# Fitting a minibinder to a demethylase

The starting design is a 93-residue helical minibinder that lays its second and third helices against a demethylase. The target sequence shown may be just one domain of that protein.

Target: MAKKVDNEKGFLVIEVLGAELSAKAGGYGICDYCNTPAEKGYYIAVLNQWYCPKCYDEFCKRAKYYQEDTGTEKRNYEFYSKLLGV

Starting design: QSMAELRERARPVLEELERFLRRTAALSERERALGAHGHQRRVLRLTREVLEIAGSREAGAELLAPYREEAAEVSRAGAEYKERERERRHRRQ

Folding the sequences together gives this model.
């Protein structure tokens, strides 16, 4: 169910159901941006946060990718990809 | 079980959430900004605890309804702070 998804900016992102995130990784199933429970959302590794679809779309539009973040992003991504079976 | 029973079981967490939101609302703009990320983490944790007690998203949403707007604002402020701190770090180069 969880899967890596692509985006125009190159962020490492895992699409995952809120229930699955809670069960496997200890997440909240609640959008970190707007505090709304969501059925599906996006773990954004560079932020180490999970956003609902609307907030994720908006983040992708406004955010810039910085090469300096690659190490932290990859570490976060690898940790959660293993927990979620990606 | 009944909403009345779930509300009673969640009452300590709901009271903590209410106190926290009232304290956050009383902060100055500067104080709120400086603590935005920590405030976000705490409101998300308390919200999750209510959901765990409620056993379903529907029941949890009903218990959280009185606090929904304030909790969302706190969570958004923290998320925006983290995004801006990341941007600030890189613009200094």
């Amino acid at each position: 169910m969880a899967k890596k998804v692509d985006n125009e900016k190159g962020f490492l992102v895992i699409e995952v159901l809120g229930a699955e995130l809670s069960a496997k990784a200890g997440g909240y199933g609640i959008c970190d941006y707007c505090n709304t429970p969501a059925e599906k959302g996006y773990y954004i590794a560079v932020l180490n946060q999970w956003y609902c679809p609307k907030c994720y779309d908006e983040f992708c539009k406004r955010a810039k990718y910085y090469q300096e973040d690659t190490g932290t992003e990859k570490r976060n991504y690898e940790f959660y990809s293993k927990l979620l079976g990606v | 079980q009944s909403m009345a029973e779930l509300r009673e079981r969640a009452r300590p967490v709901l009271e903590e959430l209410e106190r926290f939101l009232r304290r956050t609302a009383a902060l100055s703009e500067r104080e709120r900004a400086l603590g935005a990320h920590g405030h976000q983490r705490r409101v998300l944790r308390l919200t999750r605890e209510v959901l765990e007690i409620a056993g379903s998203r529907e029941a949890g949403a009903e218990l959280l309804a009185p606090y929904r707007e304030e909790a969302a604002e706190v969570s958004r402020a923290g998320a925006e702070y983290k995004e801006r701190e990341r941007e600030r770090r890189h613009r200094r180069q």

Helix 2 of the binder rests on a target loop around Tyr28, Ile30 and Asp32. Helix 3 runs past Pro37, Asn35 and Tyr33 of the same loop, then reaches the target's Arg62, Tyr66 and Asp69 with a series of polar and charged side chains.

All structures and outcomes here come from computer prediction, and none has been measured in an experiment. Each candidate is made from the template, the best design so far, and is compared with it.

## 1. Position 40

What happens on changing the binder's glutamine 40 to tyrosine? The candidate ranks lower. From helix 2, Gln40 hydrogen-bonds to the target's Gln49 and to its backbone at Asp32. Tyrosine keeps only the backbone bond. The binder's Ser75 gains loop contacts, but its Lys82 and Glu83 lose packing, suggesting that the ring shifts how the binder sits.

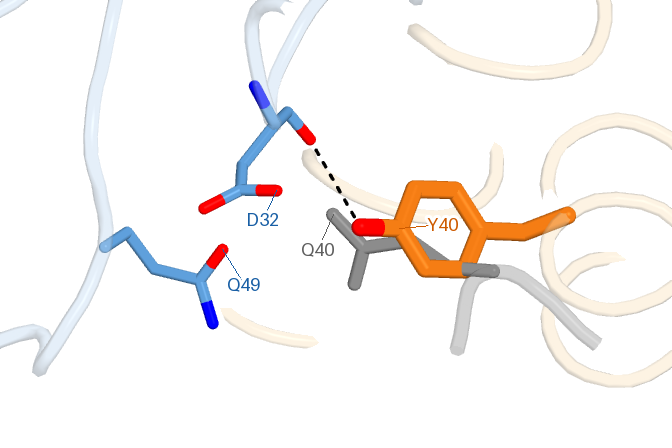
Glutamine 40 (gray) to tyrosine (orange), with target residues Asp32 and Gln49 (blue). The close-ups each come from a single predicted structure, whose polar contacts are dashed; the text counts only contacts that most of the models share.

## 2. Position 75

How does serine 75 to tyrosine fare in helix 3? It is predicted to bind far worse. Serine hydrogen-bonds to the backbone of target Asp32 and lies against target Asn35. With tyrosine, the binder cannot be placed reliably, so there are no new contacts to read. The ring probably lacks room so near the loop.

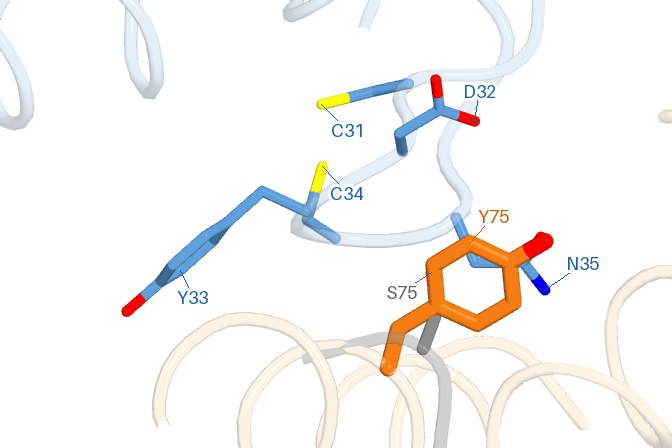
Serine 75 to tyrosine, beside the target stretch from Cys31 to Asn35.

## 3. Position 45

What is the effect of arginine 45 to serine? The mutation is predicted to be neutral and is not kept. This helix 2 arginine only grazes target Tyr28, and serine makes no lasting contact, so there seems to be little to lose.

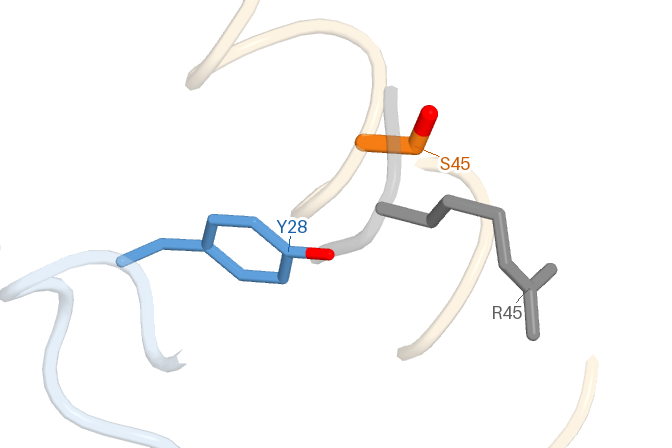
Arginine 45 to serine, with target Tyr28.

## 4. Position 61

Where does alanine 61 to methionine leave the design? It ranks higher and becomes the template. Alanine, in helix 3, has no consistent contact with the target, whereas methionine reaches target Pro37. The longer nonpolar side chain likely helps by covering the proline ring.

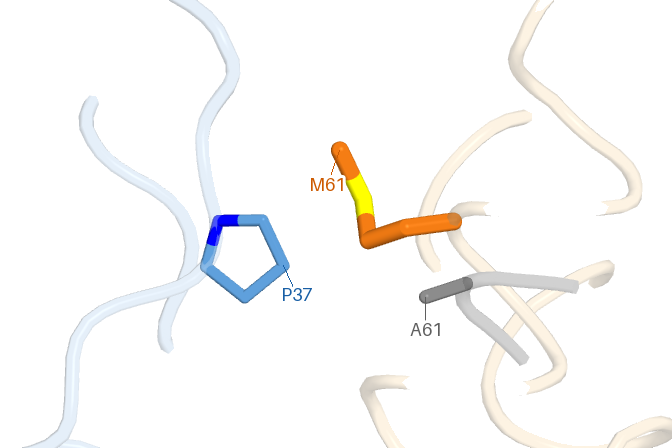
Alanine 61 to methionine, with target Pro37.

## 5. Position 40

What about glutamine 40 to leucine? It comes out behind in the prediction. Leucine touches target Asp32, but its hydrocarbon side chain cannot form glutamine's hydrogen bonds. The binder's Leu44 also loses some packing and its Ser75 a bond to the target backbone, as though glutamine helps hold its neighbours against the loop.

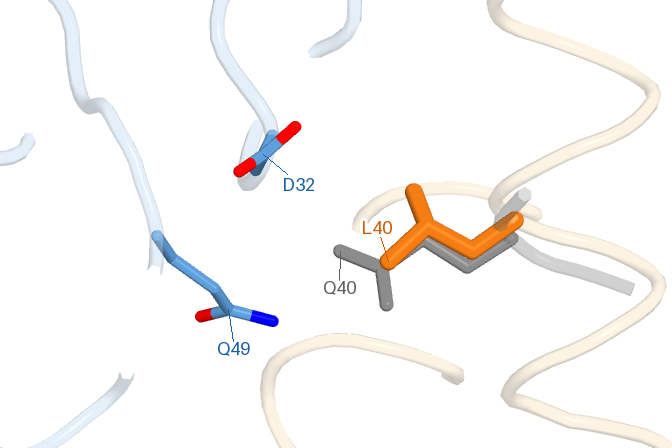
Glutamine 40 to leucine, with target Asp32 and Gln49.

## 6. Position 79

How does the design respond to alanine 79 to valine? It ranks far lower. Alanine, in helix 3, sits against target Tyr33. Valine touches target Tyr51 as well, but the binder's Glu83 comes away from target Leu47 and Phe59, and its Glu87 loses a hydrogen bond to target Tyr66. The branched side chain may prop the helix off the surface.

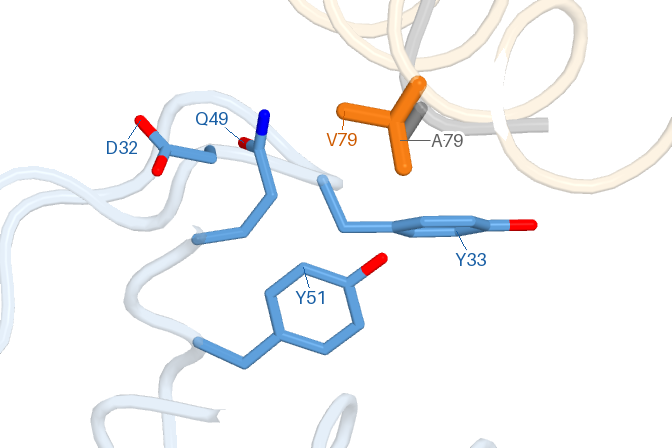
Alanine 79 to valine, among target Asp32, Tyr33, Gln49 and Tyr51.

## 7. Position 79

And alanine 79 to glutamate? This is predicted to be strongly deleterious. Glutamate keeps the contact with target Tyr33, reaches target Asp32 and hydrogen-bonds to target Gln49 and Tyr51. The binder's Arg48 gains a salt bridge to Asp32, but its Gln40 loses the bond to Gln49 and its Leu44 loses packing. Glutamate may be displacing a useful partner while bringing negative charge close to an aspartate.

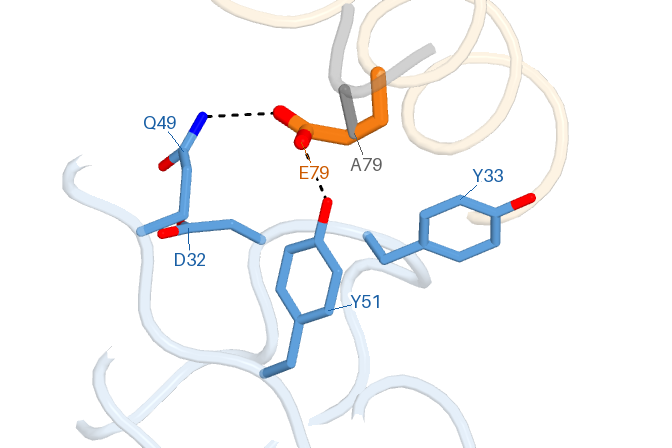
Alanine 79 to glutamate, among target Asp32, Tyr33, Gln49 and Tyr51.

## 8. Positions 57 and 68

What comes of pairing arginine 57 to glutamate with arginine 68 to isoleucine, both in helix 3? The pair falls far behind in the prediction. Position 57 touches target Pro37 either way. Arg68 hydrogen-bonds to the target's Thr36 and Asn35 backbone, while isoleucine merely brushes Asn35. The lost bonds, the charge reversal at 57, or both could be responsible.

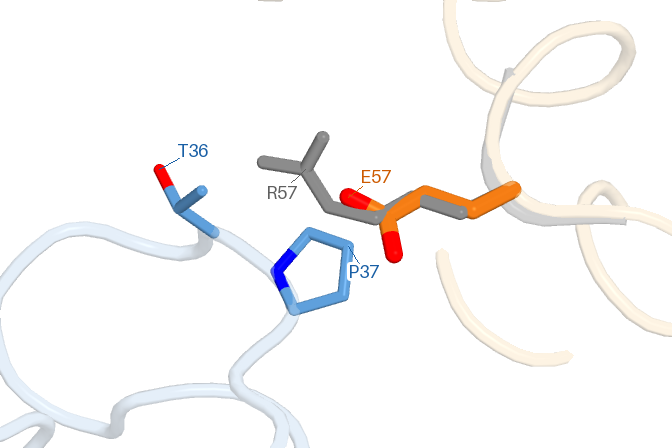
Arginine 57 to glutamate, with target Thr36 and Pro37.

## 9. Position 40

How does glutamine 40 to histidine compare? It is predicted to bind worse. Histidine keeps the bond to the target's Asp32 backbone but misses its Gln49. The binder's Arg57 picks up target Glu39, while its Glu83 loses target Leu47, Tyr51 and Phe59. All three replacements for glutamine give up the Gln49 bond, which suggests that its flexible amide is well suited to bridging loop and strand.

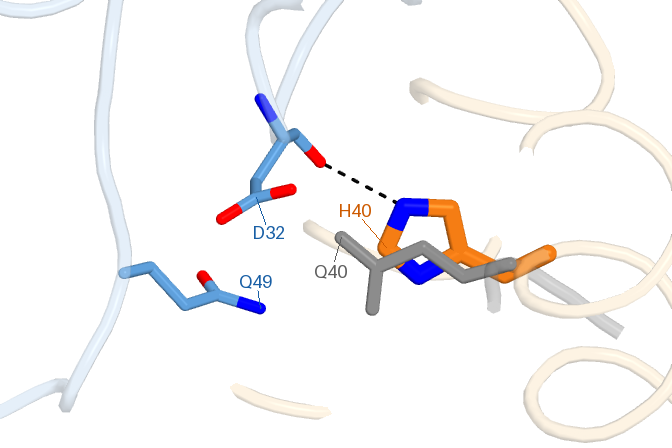
Glutamine 40 to histidine, with target Asp32 and Gln49.

## 10. Position 57

What does arginine 57 to methionine do? The candidate ranks lower. Both side chains rest on target Pro37, so the local contacts do not explain the drop. Elsewhere, the binder's Gln40 loses its hydrogen bond to target Gln49, which may contribute.

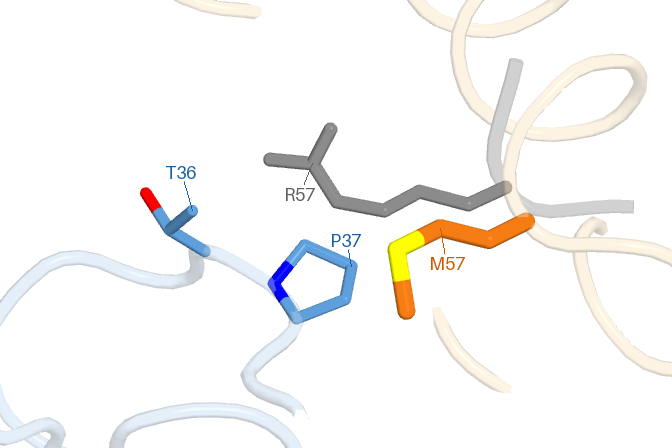
Arginine 57 to methionine, with target Thr36 and Pro37.

## 11. Position 79

What follows from alanine 79 to asparagine? Predicted binding is far worse. Asparagine still lies on target Tyr33, and adds hydrogen bonds to the target's Gln49 and its backbone at Asp32 and Tyr33. However, the binder's Gln40 loses Gln49, and its Leu44 leaves target Asp32 and Asn35. As with valine and glutamate, extra bulk seems to win local contacts at the expense of the wider fit.

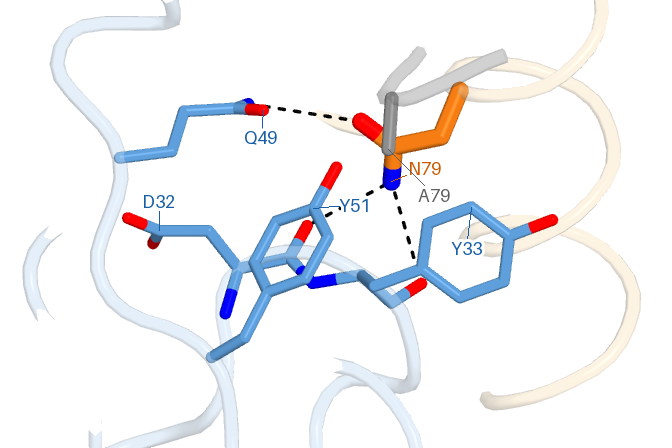
Alanine 79 to asparagine, among target Asp32, Tyr33, Gln49 and Tyr51.

## 12. Position 41

How does arginine 41 to glutamine turn out in helix 2? It is predicted to be deleterious. Arginine forms a salt bridge with target Asp32, while uncharged glutamine finds no stable partner. The bridge from binder Arg89 to target Asp69 also disappears, so weaker charge pairing is a plausible cause.

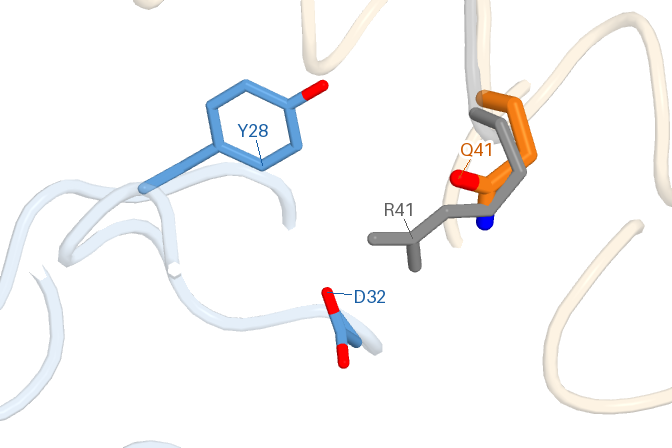
Arginine 41 to glutamine, with target Tyr28 and Asp32.

## 13. Position 83

What happens with glutamate 83 to aspartate? The candidate ranks far lower. From helix 3, glutamate lies against the target's Leu47 and Phe59, hydrogen-bonds to its Tyr51 and pairs with its Arg62. Aspartate, one carbon shorter, retains only the salt bridge, and binder Gln40 loses target Gln49. With the charge unchanged, reach appears to be what matters.

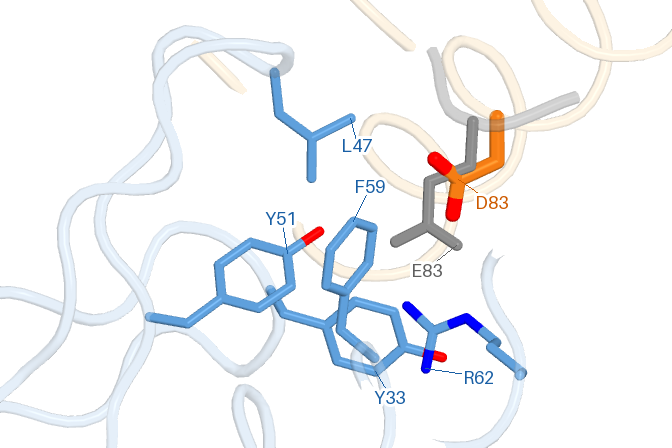
Glutamate 83 to aspartate, with target Leu47, Tyr51, Phe59 and Arg62.

## 14. Position 71

Where does alanine 71 to glutamine rank? It comes out about level, and the template keeps alanine. Both side chains only skim target Asn35 from helix 3, so the added amide seems to have little to do.

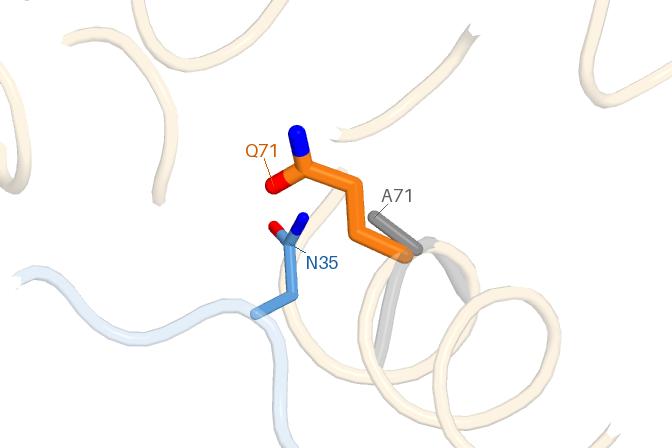
Alanine 71 to glutamine, with target Asn35.

## 15. Position 48

What is the result of arginine 48 to alanine? It is predicted to bind better, and Ala48 joins Met61 in the template. In helix 2, arginine hydrogen-bonds to the target's Ser22 and Gly27 backbone and leans on its Tyr28. Alanine keeps just the Tyr28 contact, so contacts alone do not explain the gain. Perhaps those bonds fail to repay the cost of immobilizing a long, charged side chain.

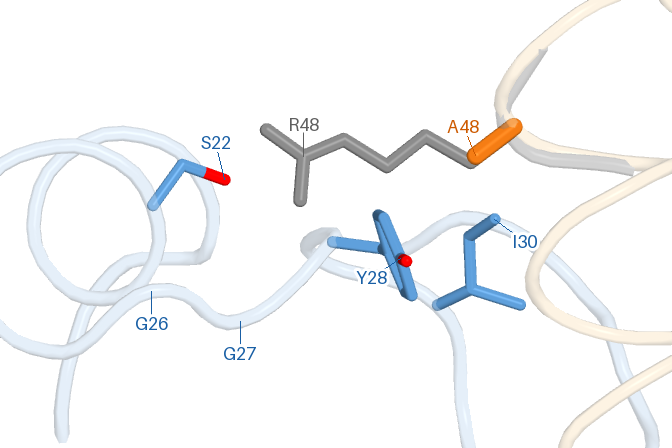
Arginine 48 to alanine, with target Ser22, Gly27 and Tyr28.

## 16. Position 44

How does leucine 44 to lysine fare? It is predicted to be neutral, so leucine stays. This helix 2 leucine contacts the target's Ile30, Asp32 and Asn35. Lysine lies along the target's Tyr28 and Ile30 and forms a salt bridge with Asp32, while binder Arg41 loses its own bridge to that residue. The gains and losses may simply cancel.

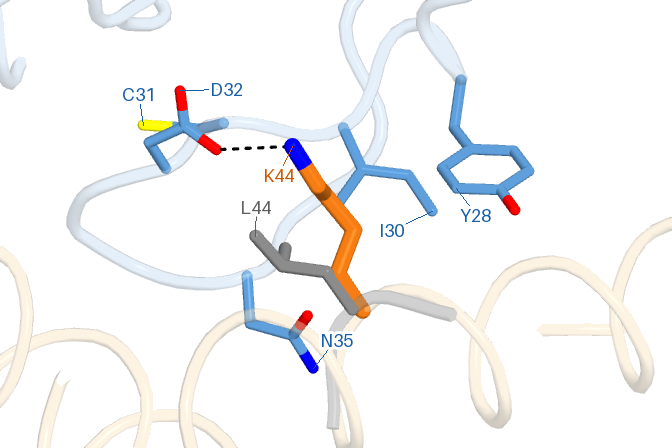
Leucine 44 to lysine, with target Tyr28, Ile30, Asp32 and Asn35.

## 17. Position 51

What about the binder's leucine 51 to phenylalanine, also in helix 2? It comes out far behind in the prediction. Both side chains meet target Ile30 and Pro37, so the contacts offer no explanation. The larger, rigid ring may fit this nonpolar patch poorly.

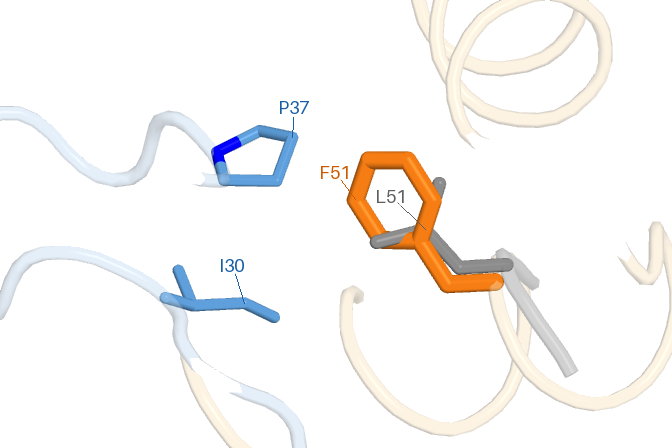
Leucine 51 to phenylalanine, with target Ile30 and Pro37.

## 18. Positions 37 and 51

What do histidine 37 to leucine and leucine 51 to isoleucine do together in the binder's helix 2? They are predicted to be beneficial, and both enter the template. Histidine has no regular target contact, and its replacement only grazes target Gln49. Isoleucine keeps target Pro37 but leaves target Ile30. The binder's Arg41 also loses its salt bridge, and its Lys82 a bond to the target backbone. These contacts do not account for the gain, and neither mutation can be credited alone.

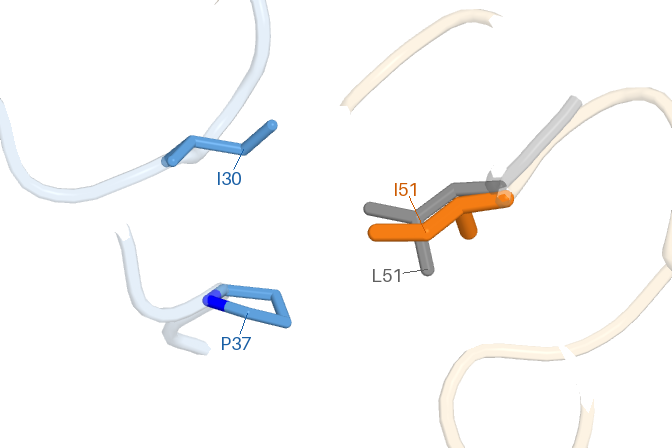
Leucine 51 to isoleucine, with target Ile30 and Pro37.

## 19. Positions 48 and 75

What results from alanine 48 to arginine combined with serine 75 to leucine? The candidate ranks far lower and is set aside. In the template, Ala48 touches target Tyr28, and Ser75 sits by the target's Asn35, bonded to its Asp32 backbone. The mutated binder has no reliable placement. The outcome is consistent with candidates 2 and 15, but each mutation's share is unknown.

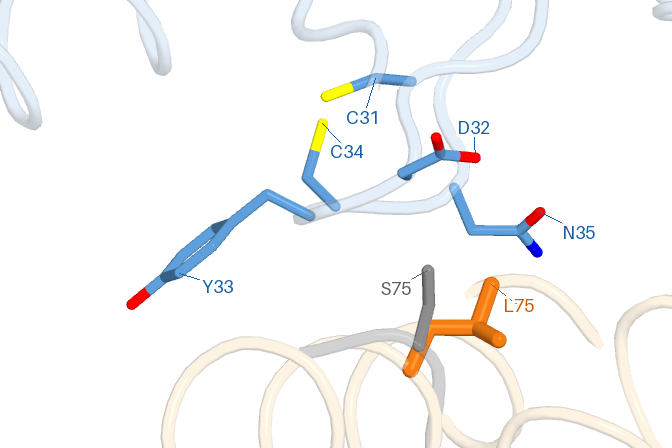
Serine 75 to leucine, beside the target stretch from Cys31 to Asn35.

## The best design and what the target wants

Candidate 18 is the best overall and ranks far higher than the start. It carries histidine 37 to leucine, arginine 48 to alanine, leucine 51 to isoleucine and alanine 61 to methionine.

Final design: QSMAELRERARPVLEELERFLRRTAALSERERALGALGHQRRVLRLTAEVIEIAGSREAGMELLAPYREEAAEVSRAGAEYKERERERRHRRQ

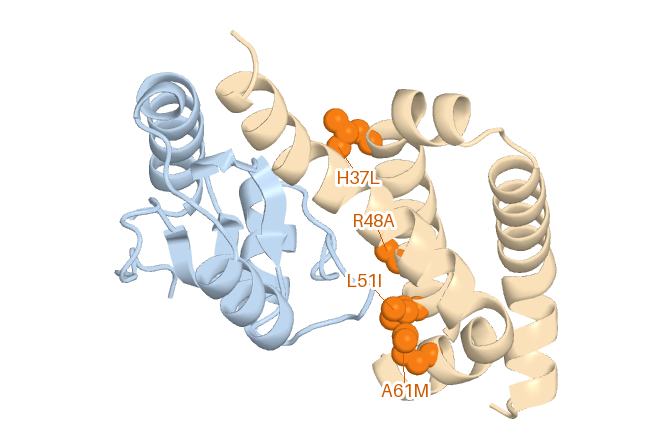
The final complex, with the target pale blue, the binder pale orange and side chains that differ from the start as orange spheres.

At the centre of the interface, the predictions favor polar side chains with a particular reach. The binder's Gln40 links the target's Asp32 backbone to its Gln49, and the binder's Glu83 spans target Leu47, Tyr51, Phe59 and Arg62. Where helix 3 passes the loop around target Tyr33, the predictions favor small binder residues, Ser75 and Ala79.

Around target Pro37, they favor methionine over alanine at binder position 61 and arginine over methionine at 57, with leucine or isoleucine at 51. Beside target Tyr28, alanine is preferred to arginine at 48. The binder's Glu80 also bonds to target Tyr33, and its Arg86, Glu87, Arg89 and His90 engage the region of target Tyr66 and Asp69, though no candidate tests these positions.

The predictions argue against added bulk at binder positions 75 and 79, phenylalanine at 51, a shorter acid at 83, glutamine at 41, and replacements at 40 that give up the bond to target Gln49. They favor preserving the fit of both helices over collecting extra contacts at any one position.